# Side-chain replacements in a nanobody designed against a plasmid maintenance system killer protein

The target was the plasmid maintenance system killer protein from Hyphomicrobiales, or possibly one domain of it.

Target sequence: MIKTFKHQGLYELFYEGATAKIDKKMHARIIVRLDRLEQVASISELNLPGYDFHSLKGFKPTRYTIHVNGPWCITFEIEDGDVYNVDFEQYH

Starting nanobody (VHH), numbered sequentially along the chain: EVQLVESGGGLVQTGGSLRLSCTASGSISDFQFMGWYRQVPGTQYELVAGILSSGRILYEDSVKGRFTISRDNAKNTLYLQMNSLKPEDTGMYYCAGLREDALGASWGQGTQVTVSS

This is the structural model for those sequences.
């Protein structure tokens, strides 16, 4: 289950389905990806086409990323099947 | 390419009800997300209600308790039951769906809902 968000726009998309803080062209893909994170039981379930799932170097605890659109990614941490500190960041 | 066609809009008095339908040209079981959006002229689109393949349902706060989203996979149709309609519900209502691995959502052409006082 998703327990915490760092990005208010993701929080709004997850619970309300809309936000003014993120470009509307990305909303549907973000909603779907957040729903996948909500249901995840193991990180291997995130190895999906178009997600480019991988860990980010240099973080403790380990942070992961999944791709949304262009340089934009959803990043997060996982502990005991729960998802924490969900953020929306630009990565190359 | 899946086409989405909305129907069921019209003119209704305050307090009335309408049921919107969105029929797909193909199977909707592959949609990870389907939703109803609305736009009042001169404003941005807003999500009214959405349903995910997980069964999770999203409602915009102003429609909670009045609107119900549902889908019938056998009929390839998404529904929006709108009760206790208010003038502020007036707008163009669009059906949208996002398939697994699609680059963008599919959109219908819209159906007009007008609520008179």
């Amino acid at each position: 289950m998703i327990k915490t968000f760092k990005h208010q726009g993701l929080y709004e998309l997850f619970y309300e389905g809309a936000t003014a803080k993120i470009d509307k062209k990305m909303h549907a893909r973000i909603i779907v990806r957040l729903d996948r994170l909500e249901q995840v039981a193991s990180i291997s379930e995130l190895n999906l086409p178009g997600y480019d799932f991988h860990s980010l170097k240099g973080f403790k605890p380990t942070r992961y990323t999944i791709h949304v659109n262009g340089p934009w990614c959803i990043t997060f941490e996982i502990e005991d099947g729960d998802v924490y500190n969900v953020d929306f960041e630009q990565y190359h | 390419e899946v086409q989405l066609v909305e129907s069921g809009g019209g003119l209704v008095q305050t307090g009335g009800s309408l049921r919107l339908s969105c029929t797909a040209s193909g199977s909707i079981s592959d949609f990870q997300f389907m939703g109803w959006y609305r736009q009042v002229p001169g404003t941005q689109y807003e999500l009214v209600a959405g349903i995910l393949s997980s069964g999770r349902i999203l409602y915009e706060d102003s429609v909670k308790g009045r609107f119900t989203i549902s889908r019938d996979n056998a009929k390839n149709t998404l529904y929006l039951q709108m009760n206790s309609l208010k003038p502020e519900d007036t707008g163009m209502y669009y059906c949208a769906g996002l398939r697994e691995d699609a680059l963008g959502a599919s959109w219908g052409q819209g159906t007009q809902v007008t609520v008179s006082s």

All structures and binding outcomes described here were computed predictions, and none was checked by experiment.

Round 1. The starting design, which served as the first reference, received S54G and L58Q in CDR2. Binder S54 had hydrogen-bonded to target D35, and L58 had rested against target I31. Computed binding went down, and the pair was discarded. The variant could not be placed reliably on the target. Losing the serine hydroxyl or making a hydrophobic contact polar could each have been responsible.

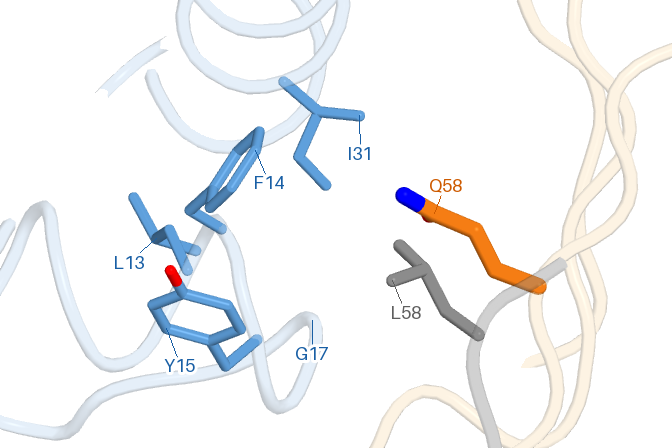
Close-up of L58Q near target F14, G17 and I31, with the old side chain in gray, the new one in orange and target residues in blue. Dashes in these pictures mark polar contacts in a single prediction; some don't hold up in repeat predictions, and the text doesn't count them.

Round 2. Q32N in CDR1 was combined with L103E in CDR3. Binder Q32 had packed against target V32, while L103 had only grazed target R29. The predicted effect was strongly positive, and this variant became the reference. N32 kept the V32 contact, and E103 lay at the fringe of target R29 and N69. The shorter amide may have fitted better, and an acid may have suited the arginine's surroundings, but this round could not apportion the gain.

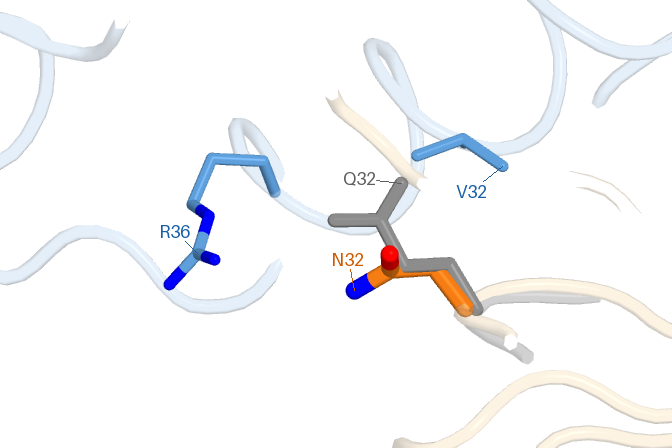
Binder replacement Q32N, shown with target V32 and R36.

Round 3. R56P in CDR2 was paired with A102G in CDR3. Binder R56 had formed a salt bridge with target D35, lain against target F14 and hydrogen-bonded to its backbone. A102 had made a backbone hydrogen bond to target R29. Computed binding fell sharply, and the reference was kept. No dependable pose emerged. Proline cannot supply arginine's charge or hydrogen bonds, and glycine may have loosened CDR3, so either change could have contributed.

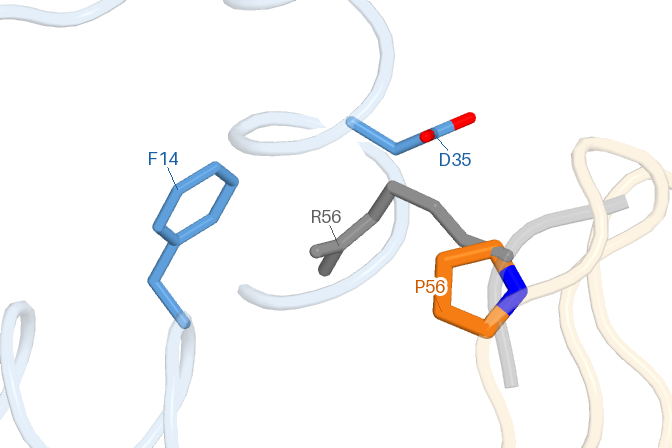
Binder replacement R56P beside target F14 and D35.

Round 4. Two aromatic residues entered CDR2 through R56Y and L58F. Binder R56 had linked target F14 and D35, and L58 had touched target G17 and I31. The predicted effect was strongly negative, and neither replacement was retained. The binding geometry was left uncertain. Tyrosine could not have preserved the salt bridge, and phenylalanine may have been too bulky for the leucine site, although the two effects were not separated.

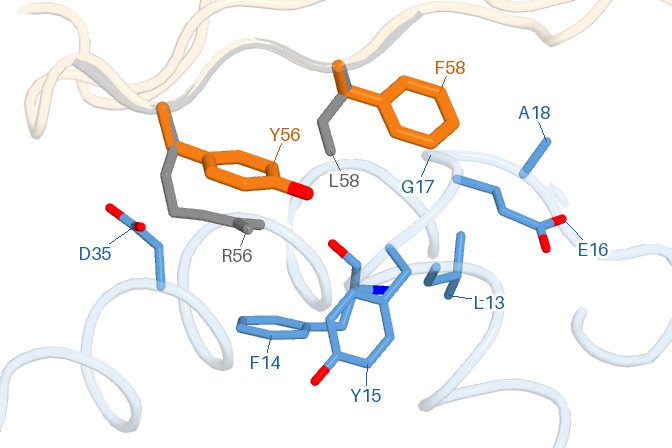
R56Y and L58F, with the variant laid onto the earlier design's pose near target F14, G17 and D35.

Round 5. E100D shortened an acidic side chain in CDR3. Binder E100 had made a salt bridge with target R36, packed against target V32 and Y51, and hydrogen-bonded to Y51. Computed binding went down by a large margin, so E100 stayed. D100 preserved only the salt bridge. With one methylene fewer, aspartate probably lacked the reach to engage V32 and Y51 as well.

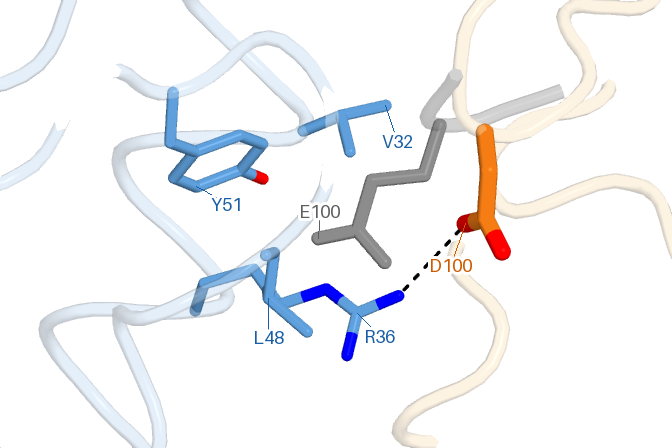
Binder replacement E100D among target V32, R36, L48 and Y51.

Round 6. The replacement E103D altered a CDR3 residue that had made only glancing contact with target R29 and N69. Its predicted effect was negative, and the reference was unchanged. D103 formed a salt bridge with R29, which would ordinarily look favorable, so the contacts did not explain the decline.

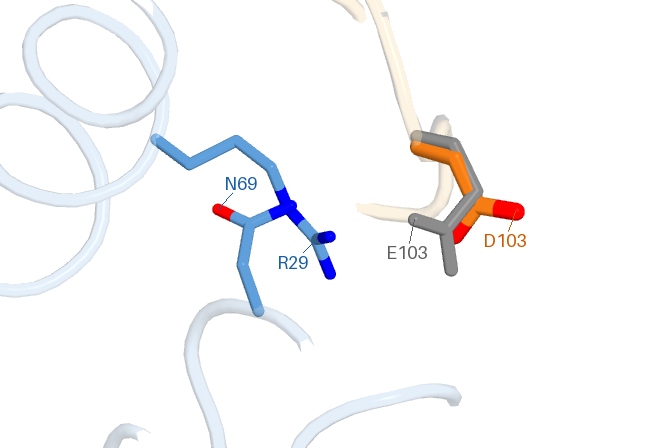
Binder replacement E103D with target R29 and N69.

Round 7. S54R placed a long, positively charged side chain in CDR2, where serine had hydrogen-bonded to target D35 and touched target Q39. Computed binding dropped steeply, and serine was retained. The variant had no well-defined position on the target. Although arginine might have paired with D35, it may have been too large for the site or been repelled by nearby target R36.

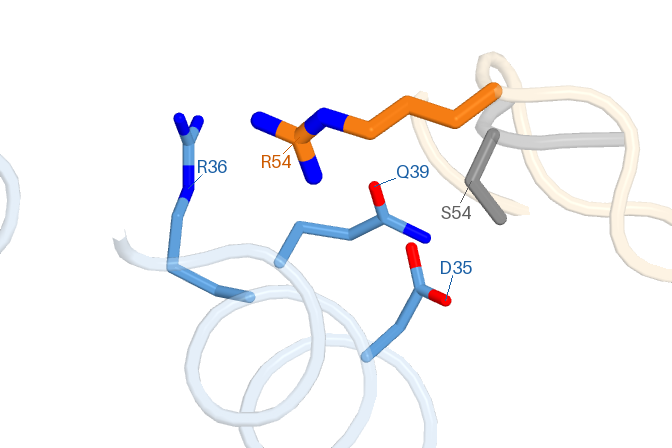
Binder replacement S54R near target D35, R36 and Q39.

Round 8. N32Q restored the starting residue in CDR1 while leaving binder E103 in place. N32 had been in contact with target V32. The predicted effect was negative, so asparagine remained. Q32 also touched V32, and the contacts therefore offered no clear reason for the difference. The reversal did isolate this position, indicating that the shorter amide accounted for at least part of the gain in round 2.

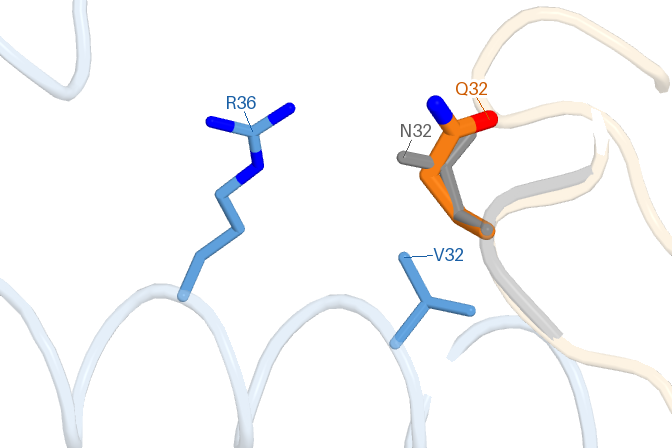
Binder replacement N32Q alongside target V32 and R36.

Round 9. Adjacent CDR2 residues were changed by L58T and Y59R. Binder L58 had leaned on target G17 and I31, whereas Y59 had scarcely reached target E16. Computed binding went down markedly, and both replacements were dropped. No trustworthy model of the complex was obtained. Any attraction between the new arginine and E16 was apparently insufficient to offset the removal of the leucine, the tyrosine or both.

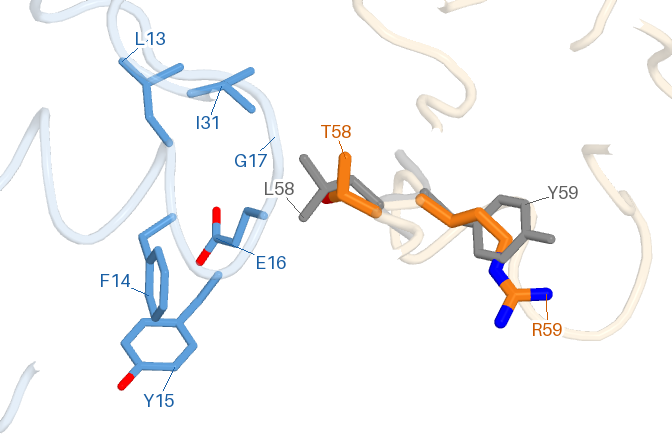
Binder replacements L58T and Y59R near target E16, G17 and I31.

Round 10. A102Y exchanged a methyl group in CDR3 for an aromatic side chain. Binder A102 had engaged target R29 through a backbone hydrogen bond. A large negative effect was predicted, and alanine was kept. The variant's placement was too uncertain to assign contacts. Because the original interaction involved the backbone, tyrosine may have acted indirectly by altering the shape of the loop.

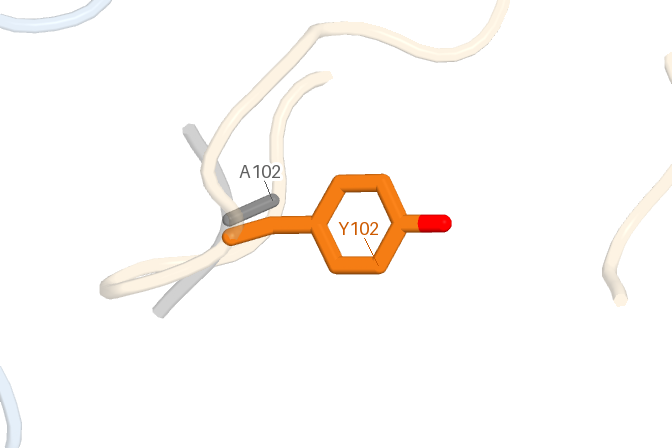
Binder replacement A102Y, with no target residue close enough to be drawn.

Round 11. L58T was made alone, removing the leucine that had packed against target G17 and I31. Computed binding fell far below that of the reference, which was retained. Again the pose was unresolved, showing that L58T could cause a large loss without Y59R. Short, polar threonine probably could not reproduce leucine's hydrophobic fit. A need for both the right shape and a nonpolar surface would also agree with the glutamine and phenylalanine variants, though those carried other changes.

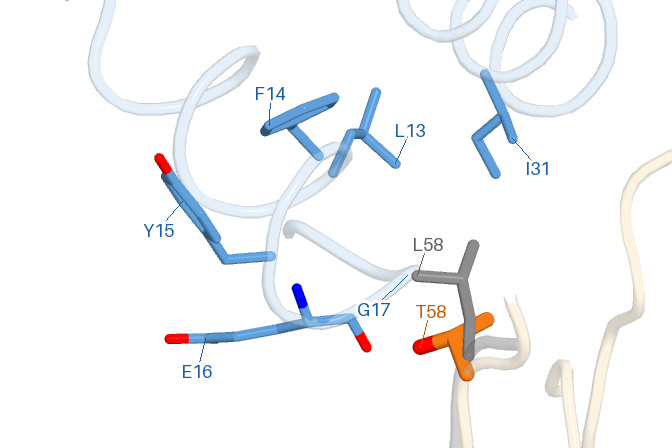
Binder replacement L58T with target F14, G17 and I31.

Round 12. A105L enlarged a CDR3 residue that had made no consistent contact with the target. Computed binding went up, and the variant became the reference. L105 reached target A28, and binder L98 gained a contact with target V32. Meanwhile, binder F33 lost its contact with A28, and E100 lost both its packing against V32 and its hydrogen bond to target Y51. The added hydrophobic coverage by the two leucines apparently outweighed these losses.

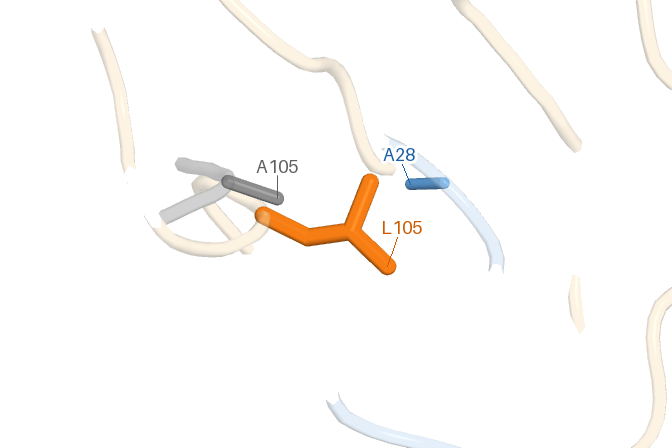
Binder replacement A105L next to target A28.

Round 13. E100D was repeated in the reference that now carried L105. Here, binder E100 had been held only by its salt bridge with target R36. Computed binding was essentially unchanged, and the replacement was not adopted. D100 maintained that bridge. The contrast with round 5 suggested that glutamate's extra length mattered when it also engaged target V32 and Y51, so the cost of a replacement depended on the surrounding design.

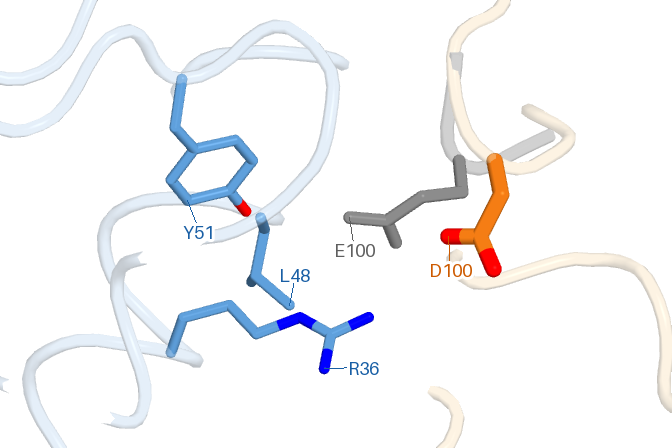
Binder replacement E100D, shown with target R36, L48 and Y51.

Round 14. CDR3 received L98P and D101E together. Binder L98 had covered target A28, R29 and V32, and D101 had touched target P49. The predicted effect was strongly negative, leaving the reference in place. P98 contacted only A28, and E101 merely brushed R29. Binder L52 lost its V32 contact and L105 its A28 contact, although E103 gained packing and a hydrogen bond with target N69. Proline plausibly reduced hydrophobic coverage and distorted the loop, but a contribution from D101E could not be excluded.

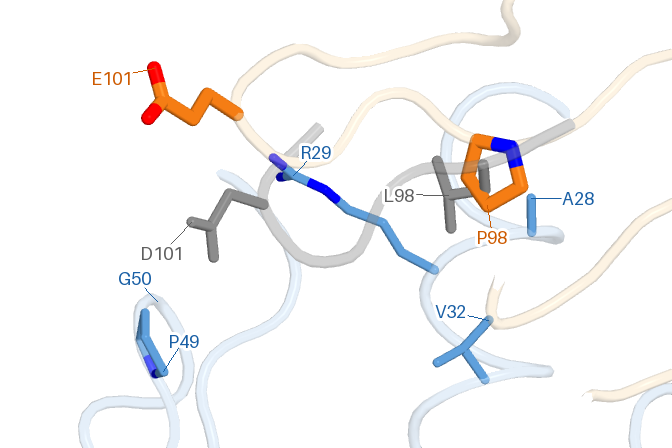
Binder replacements L98P and D101E near target A28, R29, V32 and P49.

Round 15. S54H introduced an imidazole ring in place of the CDR2 serine that had hydrogen-bonded to target D35 and rested against target Q39. Computed binding went down, and the variant was set aside. H54 packed against both residues, but its hydrogen bond went to Q39 instead of D35. Together with the glycine and arginine variants, this suggested that the site favored a small side chain able to donate a hydrogen bond to D35.

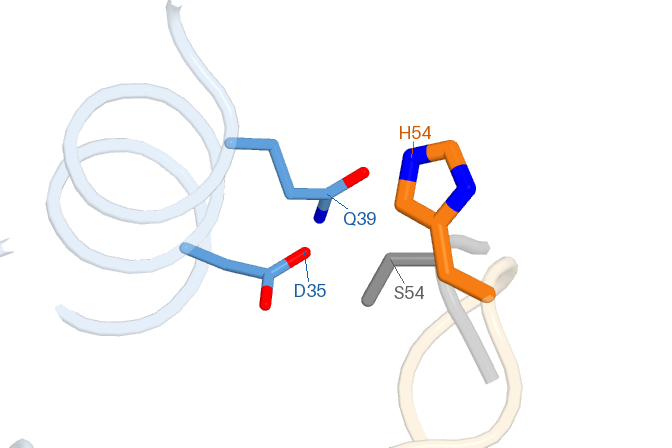
Binder replacement S54H beside target D35 and Q39.

Round 16. F33L put a smaller aliphatic side chain in CDR1, where phenylalanine had contacted target I31. The predicted effect was positive, and the replacement was carried forward. L33 lay against target A28 instead. Binder S54 gained a backbone hydrogen bond to target D35, while E100 recovered its packing against target V32 and its hydrogen bond to target Y51. Removing the ring may have allowed the neighboring loops to settle more closely onto the target.

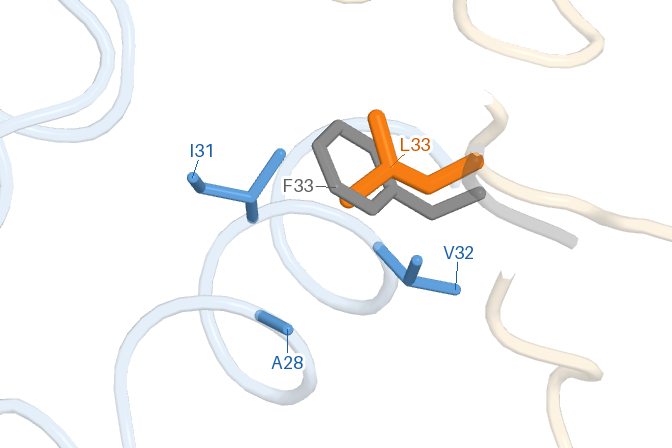
Binder replacement F33L with target A28, I31 and V32.

The best design overall was the round 16 variant, which carried Q32N, F33L, L103E and A105L. Its computed binding was far above that of the starting design, and its interface was predicted with confidence.

Final sequence: EVQLVESGGGLVQTGGSLRLSCTASGSISDFNLMGWYRQVPGTQYELVAGILSSGRILYEDSVKGRFTISRDNAKNTLYLQMNSLKPEDTGMYYCAGLREDAEGLSWGQGTQVTVSS

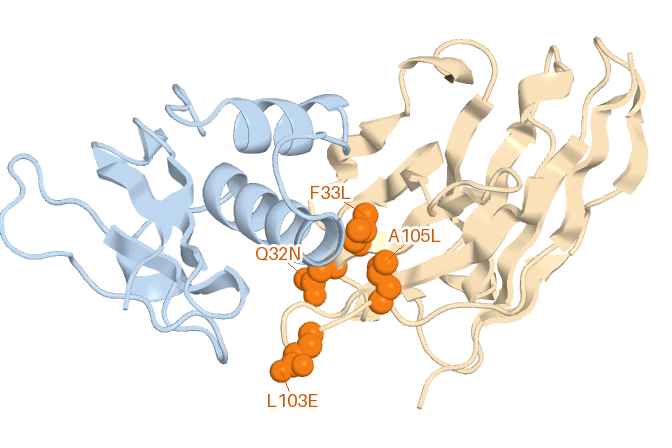
The whole final complex, with the target in pale blue, the binder in pale orange and the side chains that differ from the start as orange spheres.

Taken together, the predictions favored a binder that covered the helical target surface around A28, I31 and V32 with aliphatic side chains. Binder L33, L98 and L105 gathered around A28, L52 and L58 met I31, and L52 and L98 also covered V32. Single replacements supported leucine over phenylalanine at binder position 33, over threonine at 58 and over alanine at 105. At position 32, asparagine was preferred to glutamine.

Around this patch, the predictions favored polar residues of particular lengths. Binder S54 supplied a small hydrogen-bond donor for target D35, R56 joined target D35 to F14, and E100 spanned target R36 and Y51. Alanine suited binder position 102, with its backbone bond to target R29, and glutamate was preferred to aspartate at 103. The framework contacts of Q44 and Y45 with target K24 went untested, as did the like-charge approach of binder D61 to target E16.

The changes to avoid, according to the predictions, were bulky residues at binder positions 54 and 102, a short polar residue at 58, and a shorter acid at 100 when glutamate reached target Y51. Variants that removed R56 or put proline at 98 also fared poorly, although each carried a second replacement.